# Recognition of a response regulatory domain by a nanobody

A helical glutamate, flanked by an aspartate and a glutamine, marked this site on a response regulatory domain-containing protein from Acetobacteraceae. The rest of the site took in strand residues, other helices and a proline-rich tail.

Target sequence: MSPSPAPLAGFRLLVVEDDYNIASELGMVLGAAGATVIGPHPDAESALAALAAGRPDGAVLDIHLGPGITAYPVADRLEQMGVPYLFATGNVLRPQDPMLRGRPYLEKPISDRLLVRSLAQLLAPSEAPPPGA

Starting nanobody: QVQLQESGGGLVQAGGSLRLSCAASGTISSNYRMGWYRQAPGKERELVAGIYSDGSTNYADSVKGRFTISRDNAKNTVYLQMNSLKPEDTAVYYCAVFWYIFTGGVTRYDYWGQGTQVTVSS

Structure prediction before any mutation:
Amino acid sequence: MSPSPAPLAGFRLLVVEDDYNIASELGMVLGAAGATVIGPHPDAESALAALAAGRPDGAVLDIHLGPGITAYPVADRLEQMGVPYLFATGNVLRPQDPMLRGRPYLEKPISDRLLVRSLAQLLAPSEAPPPGA
Amino acid sequence: QVQLQESGGGLVQAGGSLRLSCAASGTISSNYRMGWYRQAPGKERELVAGIYSDGSTNYADSVKGRFTISRDNAKNTVYLQMNSLKPEDTAVYYCAVFWYIFTGGVTRYDYWGQGTQVTVSS
């Protein structure tokens, strides 16, 4: 673990992931960076219930939560609540899901440093136009 | 750079309809999200309706079935059809464009319009 500051300190972050081992590792990585983890939740229904009970500061979502089940309803609710989020996807060898267009994502496997950096950047929103646009 | 110009706001009686337009000028990536947000006095700005580049949509629960977002890619314009308006819909309505840069992590950039007032009288 880097001796750097805790870049996610003070943030409450929702984790939605149906794989127990992946969810546990996400919890450890985010906790080491200073965040309080909400969940992990293995399905959309429990995640949506958690959102109804309280607004997190941000979220990490797996896209696929089981046969025919995705986290898009959770992402849509987070957008309705103004809460930044980040998809983690394991579909490295497929064309990007058309619904990912215009959504924030990282492709698995994701390094701890890249995950933490991305969340820190998303939690600090920008009004500036993209470089070279 | 991108500039957003809203139009179509005004005063309308409850139960009435308005159509908002948001014209974008400048260069816009084809992989972005556009939407309508609103802010009533003393409240935080909230999502009303969003549309993604693939045409999929996201509506606030309070407007589902009453509002429809649509997009004209040739004119670079997004519309919000607002039917069955209620006094609770009174707010300044803002058009927004969001997109993401995937260099060194993920960063979001926002463009916002100046807003257009919608007032729904009872």
């Amino acid at each position: 673990m880097s001796p750097s500051p805790a870049p996610l300190a003070g943030f409450r972050l929702l984790v939605v992931e149906d794989d127990y081992n992946i969810a546990s590792e996400l919890g450890m990585v985010l906790g080491a960076a200073g965040a309080t983890v909400i969940g992990p939740h293995p399905d959309a229904e429990s995640a949506l219930a958690a959102l109804a009970a309280g607004r997190p500061d941000g979220a990490v979502l797996d896209i696929h939560l089981g046969p025919g089940i995705t986290a898009y309803p959770v992402a849509d609710r987070l957008e309705q609540m103004g809460v930044p989020y980040l998809f983690a996807t394991g579909n490295v060898l497929r064309p990007q899901d058309p619904m990912l267009r215009g959504r924030p994502y990282l492709e698995k496997p994701i390094s701890d440093r890249l995950l933490v950096r991305s969340l820190a950047q998303l939690l600090a929103p920008s009004e500036a136009p993209p470089p070279g646009a | 750079q991108v500039q957003l110009q809203e139009s179509g706001g005004g005063l309308v009686q409850a139960g009435g309809s308005l159509r908002l337009s948001c014209a974008a000028s400048g260069t816009i990536s084809s992989n972005y999200r556009m939407g309508w947000y609103r802010q009533a006095p003393g409240k935080e700005r909230e999502l009303v309706a969003g549309i993604y580049s693939d045409g999929s949509t996201n509506y606030a629960d309070s407007v589902k079935g009453r509002f429809t977002i649509s997009r004209d890619n040739a004119k670079n314009t997004v519309y919000l059809q607002m039917n069955s308006l209620k006094p609770e819909d009174t707010a300044v309505y803002y058009c927004a464009v969001f997109w993401y840069i995937f260099t060194g992590g993920v960063t979001r950039y926002d463009y916002w319009g100046q807003g257009t007032q919608v007032t729904v009288s009872s």

Residues are numbered sequentially along each chain, not by an antibody scheme. Initially, binder R33 and Y52 met the glutamate, target E79, while binder N58 engaged target D76 and Q80. CDR3 covered target residues from G102 to the tail. All structures and mutational effects were computed, and none was measured experimentally. Each trial was compared with the incumbent, the best design up to that point.

## 1. S30D and W99D

With S30D in CDR1 and W99D in CDR3, predicted binding was much weaker, and neither mutation was kept. Binder S30 had made no steady contact, and W99 had only grazed target A133, yet the variant could not be placed reliably. The contacts did not explain so large a loss.

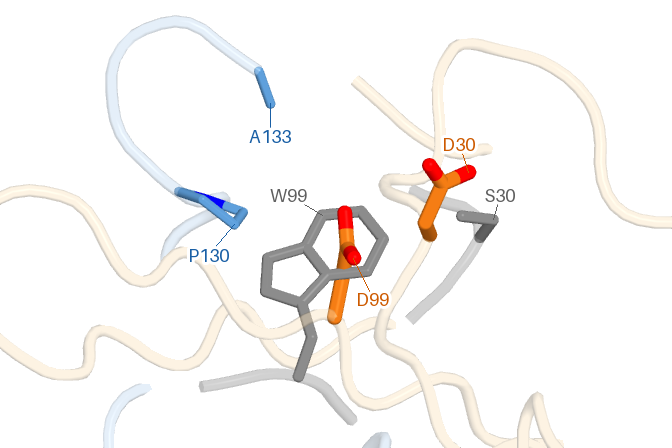
S30D and W99D laid onto the earlier pose near target P130 and A133, with old side chains gray, new ones orange and target residues blue. The close-ups each come from a single predicted structure, whose polar contacts are dashed; only those that persist from model to model count as bonds in the text.

## 2. Y111W

The CDR3 mutation Y111W was predicted to be neutral, so tyrosine stayed. Both rings rested against target P129. Aromatic faces pair well with proline, and the larger indole apparently added nothing.

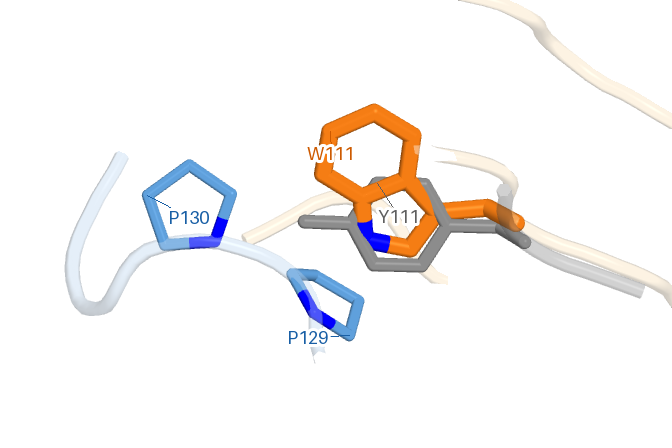
Y111W beside target P129 and P130.

## 3. R33L and F98L

Combining R33L in CDR1 with F98L in CDR3 left predicted binding essentially unchanged, and the incumbent stood. Binder L33 gave up the arginine's salt bridge to target E79, and binder D54 lost its packing against target P98. Neither residue at binder position 98 made steady contact. The salt bridge therefore seemed dispensable, unless F98L compensated for it.

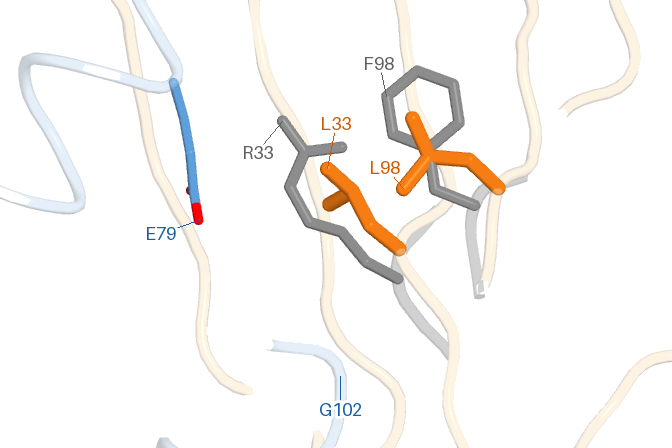
R33L and F98L with target E79 and G102.

## 4. N58S

In CDR2, N58S was predicted to be strongly deleterious and was discarded. The asparagine had lain against target D76 and Q80, hydrogen-bonding to Q80 and to the D76 backbone. With serine, no dependable binding mode emerged. An amide can donate and accept hydrogen bonds through separate atoms, and the shorter hydroxyl probably could not span the same partners.

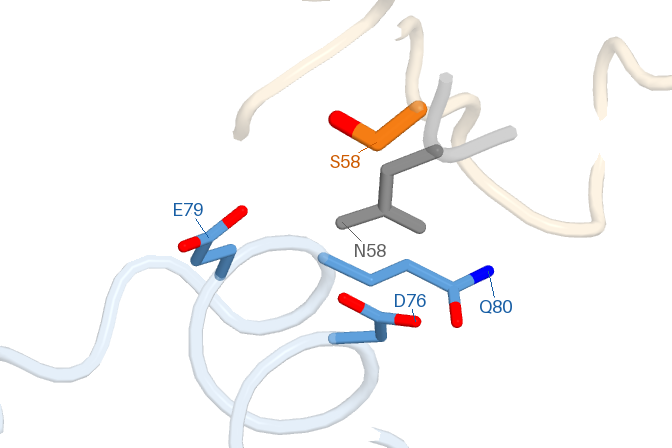
N58S beside target D76, E79 and Q80.

## 5. Y52R and S53G

The CDR2 pair Y52R and S53G improved predicted binding, and both entered the incumbent. Binder Y52 had hydrogen-bonded to target E79, whereas R52 formed salt bridges with both D76 and E79, despite lying near the like-charged target R103. Binder S53 had only brushed target R101, and G53 made no steady contact.

Elsewhere, binder N31 and N58 gained hydrogen bonds to the target's G102 backbone and E79, respectively, and binder E44 paired with target R55. Binder V106 lost some contacts. Charge complementarity with the acidic helix was a plausible cause of the gain, although neither mutation was tested alone.

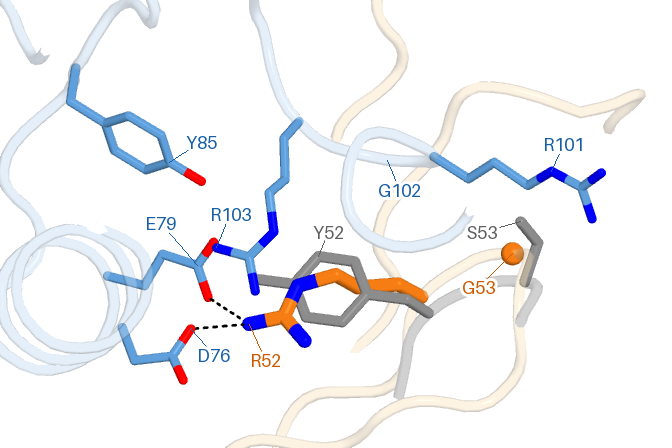
Y52R and S53G among target D76, E79, R101 and R103.

## 6. D110Q

Predicted binding fell sharply with D110Q in CDR3, which was not retained. Glutamine preserved the main-chain hydrogen bond to target S126 but lost the aspartate's packing against target P125. The recently gained contacts of binder N31 and E44 also vanished, as did R52 packing on target R103, although new packing appeared elsewhere. The short, charged aspartate may have helped set the loop against the tail.

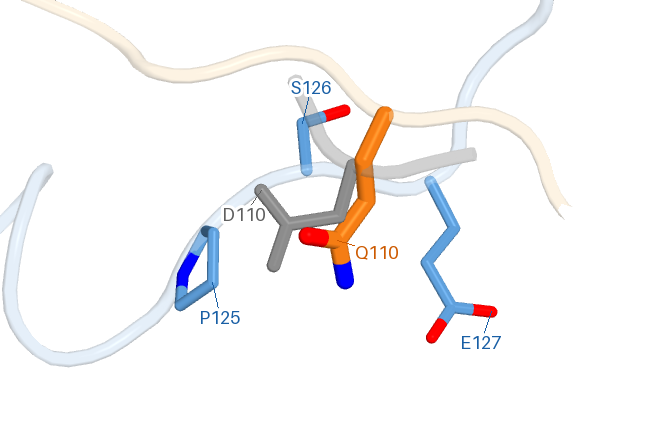
D110Q near target P125, S126 and E127.

## 7. R52Q and T107N

A variant carrying R52Q in CDR2 and T107N in CDR3 greatly underperformed the incumbent in silico and was dropped. The nanobody bound in a different modelled orientation, with Q52 hydrogen-bonded to target R55 and D57 in place of the salt bridges to D76 and E79. Binder N107 lacked the threonine's contact with target Q121. Removing the positive charge may have released the acidic helix, but T107N could also have contributed.

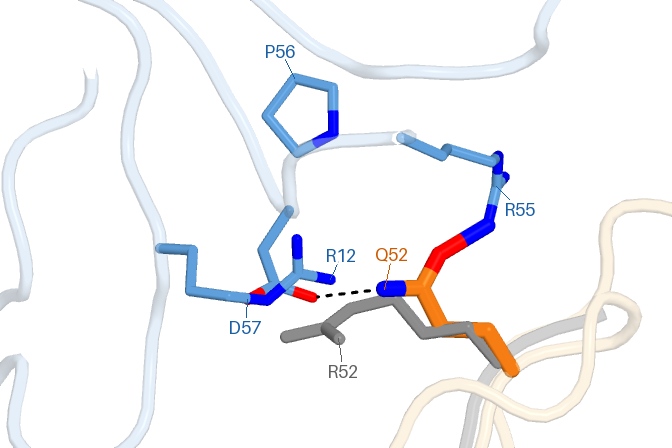
R52Q near target R55 and D57, with the old binder laid onto the new pose.

## 8. T107P and R108S

Together, T107P and R108S in CDR3 greatly reduced predicted binding, and neither was kept. Binder T107 had touched target Q121, while R108 had rested on target P125 and paired its backbone with S126. The variant had no reliable placement. Proline may have distorted this stretch, or serine may have been too small to replace the arginine's packing.

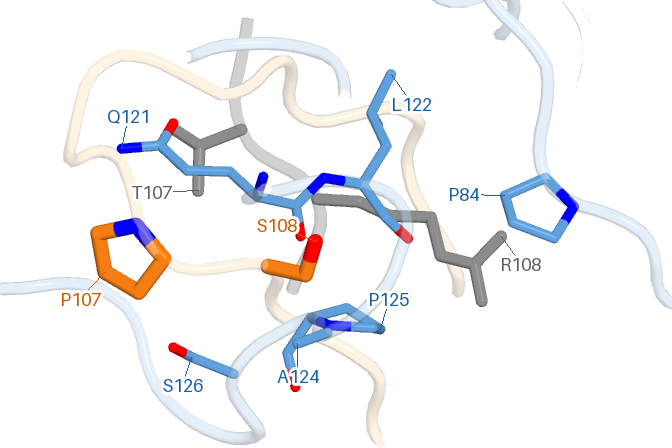
T107P and R108S laid onto the earlier pose near target Q121, P125 and S126.

## 9. S30F

On its own, S30F in CDR1 made predicted binding far weaker, so serine remained. No convincing complex was modelled, although the serine had no steady contact to lose. Both variants altered here fared badly, perhaps because the loop needed a small, neutral residue, but the contacts offered no explanation.

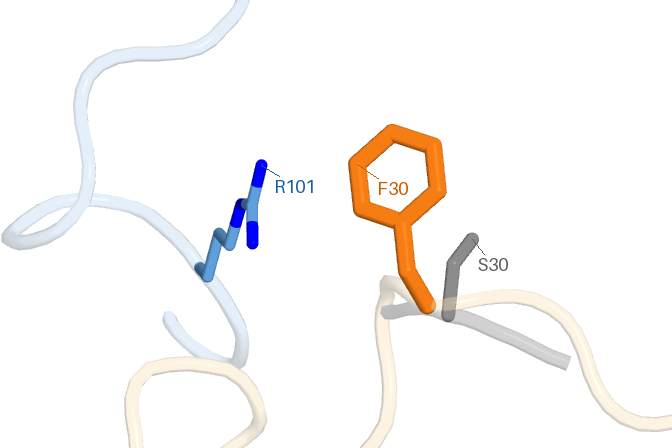
S30F near target R101.

## 10. N58H and Y109I

Pairing N58H in CDR2 with Y109I in CDR3 was predicted to be highly deleterious, and the incumbent was retained. Binder N58 had hydrogen-bonded to target D76, E79 and Q80, while Y109 had lain along target S126, A128, P129 and P130. The variant's position was uncertain. Histidine may have fitted the polar network poorly, and isoleucine lacked a flat face for the prolines, but their effects could not be separated.

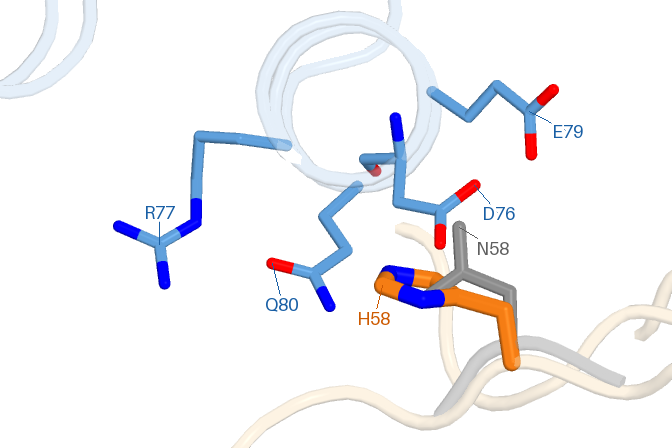
N58H laid onto the earlier pose beside target D76, E79 and Q80.

## 11. N58S

Tried with R52 and G53 now present, N58S again weakened predicted binding severely and was rejected. The asparagine's hydrogen bonds to target D76, E79 and Q80 gave way to no well-defined complex. The salt bridges of binder R52 apparently could not make up for the missing amide.

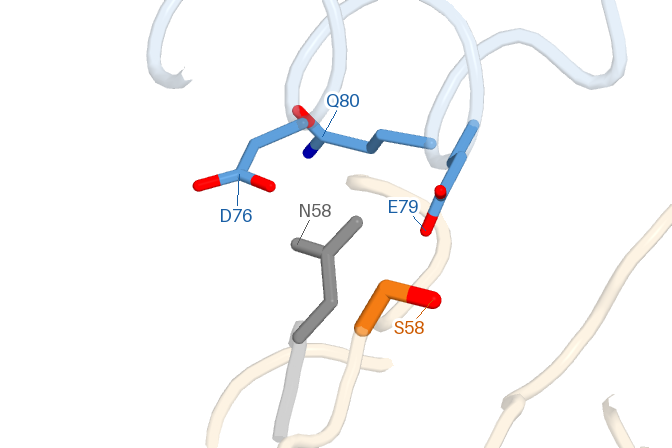
N58S with target D76, E79 and Q80.

## 12. D110Y

The CDR3 mutation D110Y underperformed by a wide margin in silico and was set aside. Aspartate had packed against target P125 and shared a backbone hydrogen bond with S126, whereas the tyrosine variant could not be positioned with confidence. Glutamine and tyrosine are both larger and uncharged, so either size or charge could have mattered.

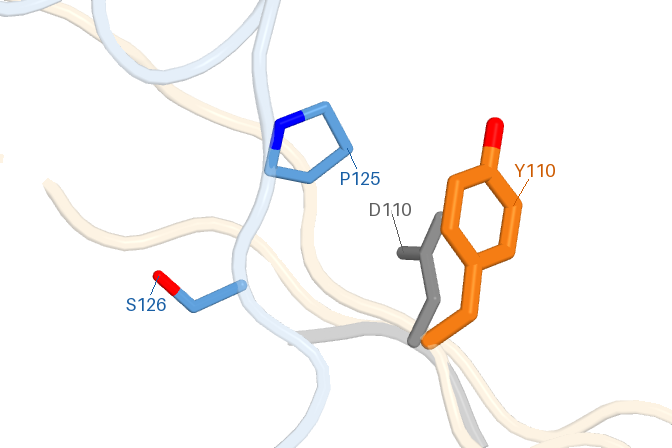
D110Y laid onto the earlier pose beside target P125 and S126.

## 13. Y111I

Predicted binding was reduced by Y111I in CDR3, which was not carried forward. Isoleucine lost the tyrosine's contact with target P129, and binder R108 no longer packed on target P125, among other shifts. Since tryptophan had been tolerated earlier, the position seemed to prefer an aromatic ring to a branched aliphatic group.

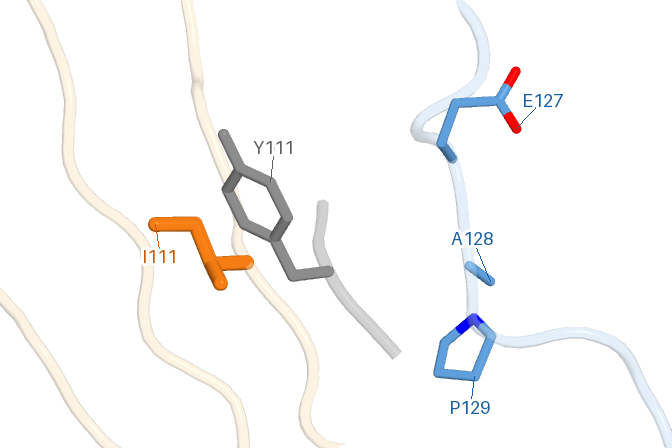
Y111I near target E127, A128 and P129.

## 14. R33F

With R33F in CDR1, predicted binding was stronger, and the variant became the incumbent. Phenylalanine kept the arginine's packing against target E79 without its salt bridge. Binder R52 gained contact with target G102, while binder N31 lost its hydrogen bond there and Y111 left target P129. With R52 already pairing with E79, a ring may have served better than another positive charge.

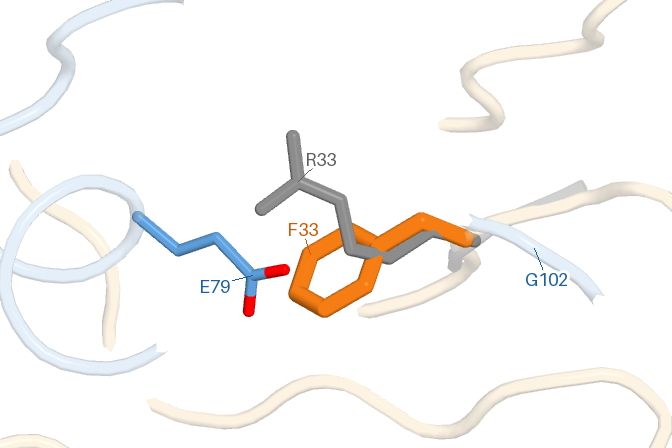
R33F beside target E79 and G102.

## 15. F33L and Y100W

The combination of F33L in CDR1 and Y100W in CDR3 was predicted to be deleterious and was not adopted. Binder L33 still touched target E79, and W100 covered target G102, R103 and P104 as tyrosine had. Binder L47 and V106 even gained contacts. These contacts did not account for the decline, and neither mutation could be singled out.

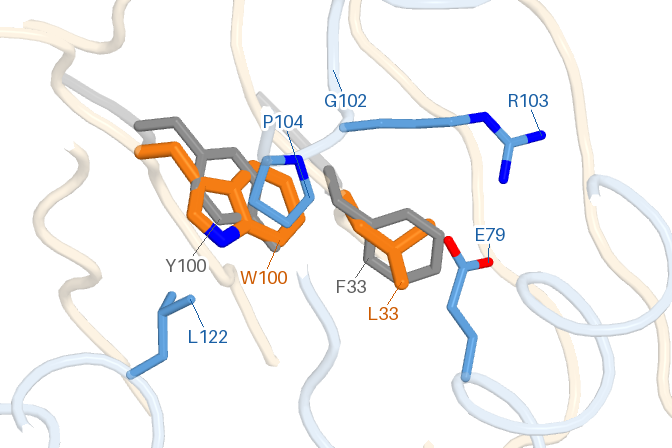
F33L and Y100W with target E79, G102, R103 and P104.

## The final design and the preferences of the site

The best design came from trial 14 and carried R33F, Y52R and S53G. Its interface was modelled with confidence, and its predicted binding was much stronger than that of the starting nanobody.

Final nanobody: QVQLQESGGGLVQAGGSLRLSCAASGTISSNYFMGWYRQAPGKERELVAGIRGDGSTNYADSVKGRFTISRDNAKNTVYLQMNSLKPEDTAVYYCAVFWYIFTGGVTRYDYWGQGTQVTVSS

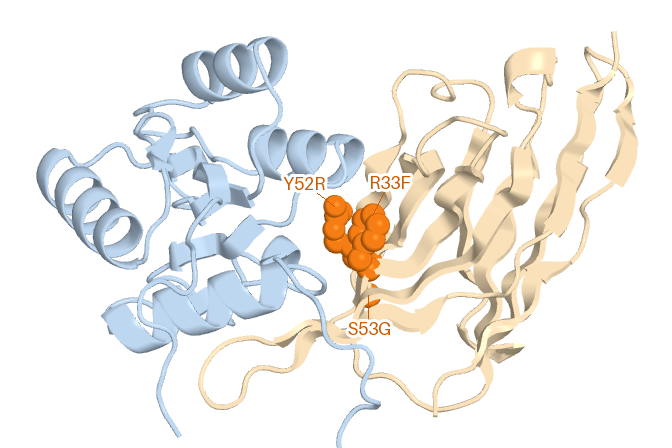
The final complex, with the target pale blue, the binder pale orange and the side chains that differ from the start as orange spheres.

At the target helix bearing D76, E79 and Q80, the predictions favored a division of labor. Binder R52, introduced alongside G53, supplied positive charge, N58 supplied a hydrogen-bonding amide, and F33 supplied aromatic packing.

In CDR3, the favored design placed aromatic Y100 and F102 and aliphatic V106 over target G102 to L106. Binder T107 to D110 followed the target from Q121 into its proline-rich tail, combining backbone hydrogen bonds with packing that included the Y109 ring. The predictions preferred aspartate at binder position 110 and an aromatic residue at 111, although the latter made no steady contact in the final complex.

They argued against shortening binder N58 to serine, replacing D110 with larger neutral residues, and putting a bulky ring at S30 despite its lack of contacts. Evidence from paired mutations, which was less specific, also discouraged neutralizing R52, making W99 acidic and introducing proline at binder position 107.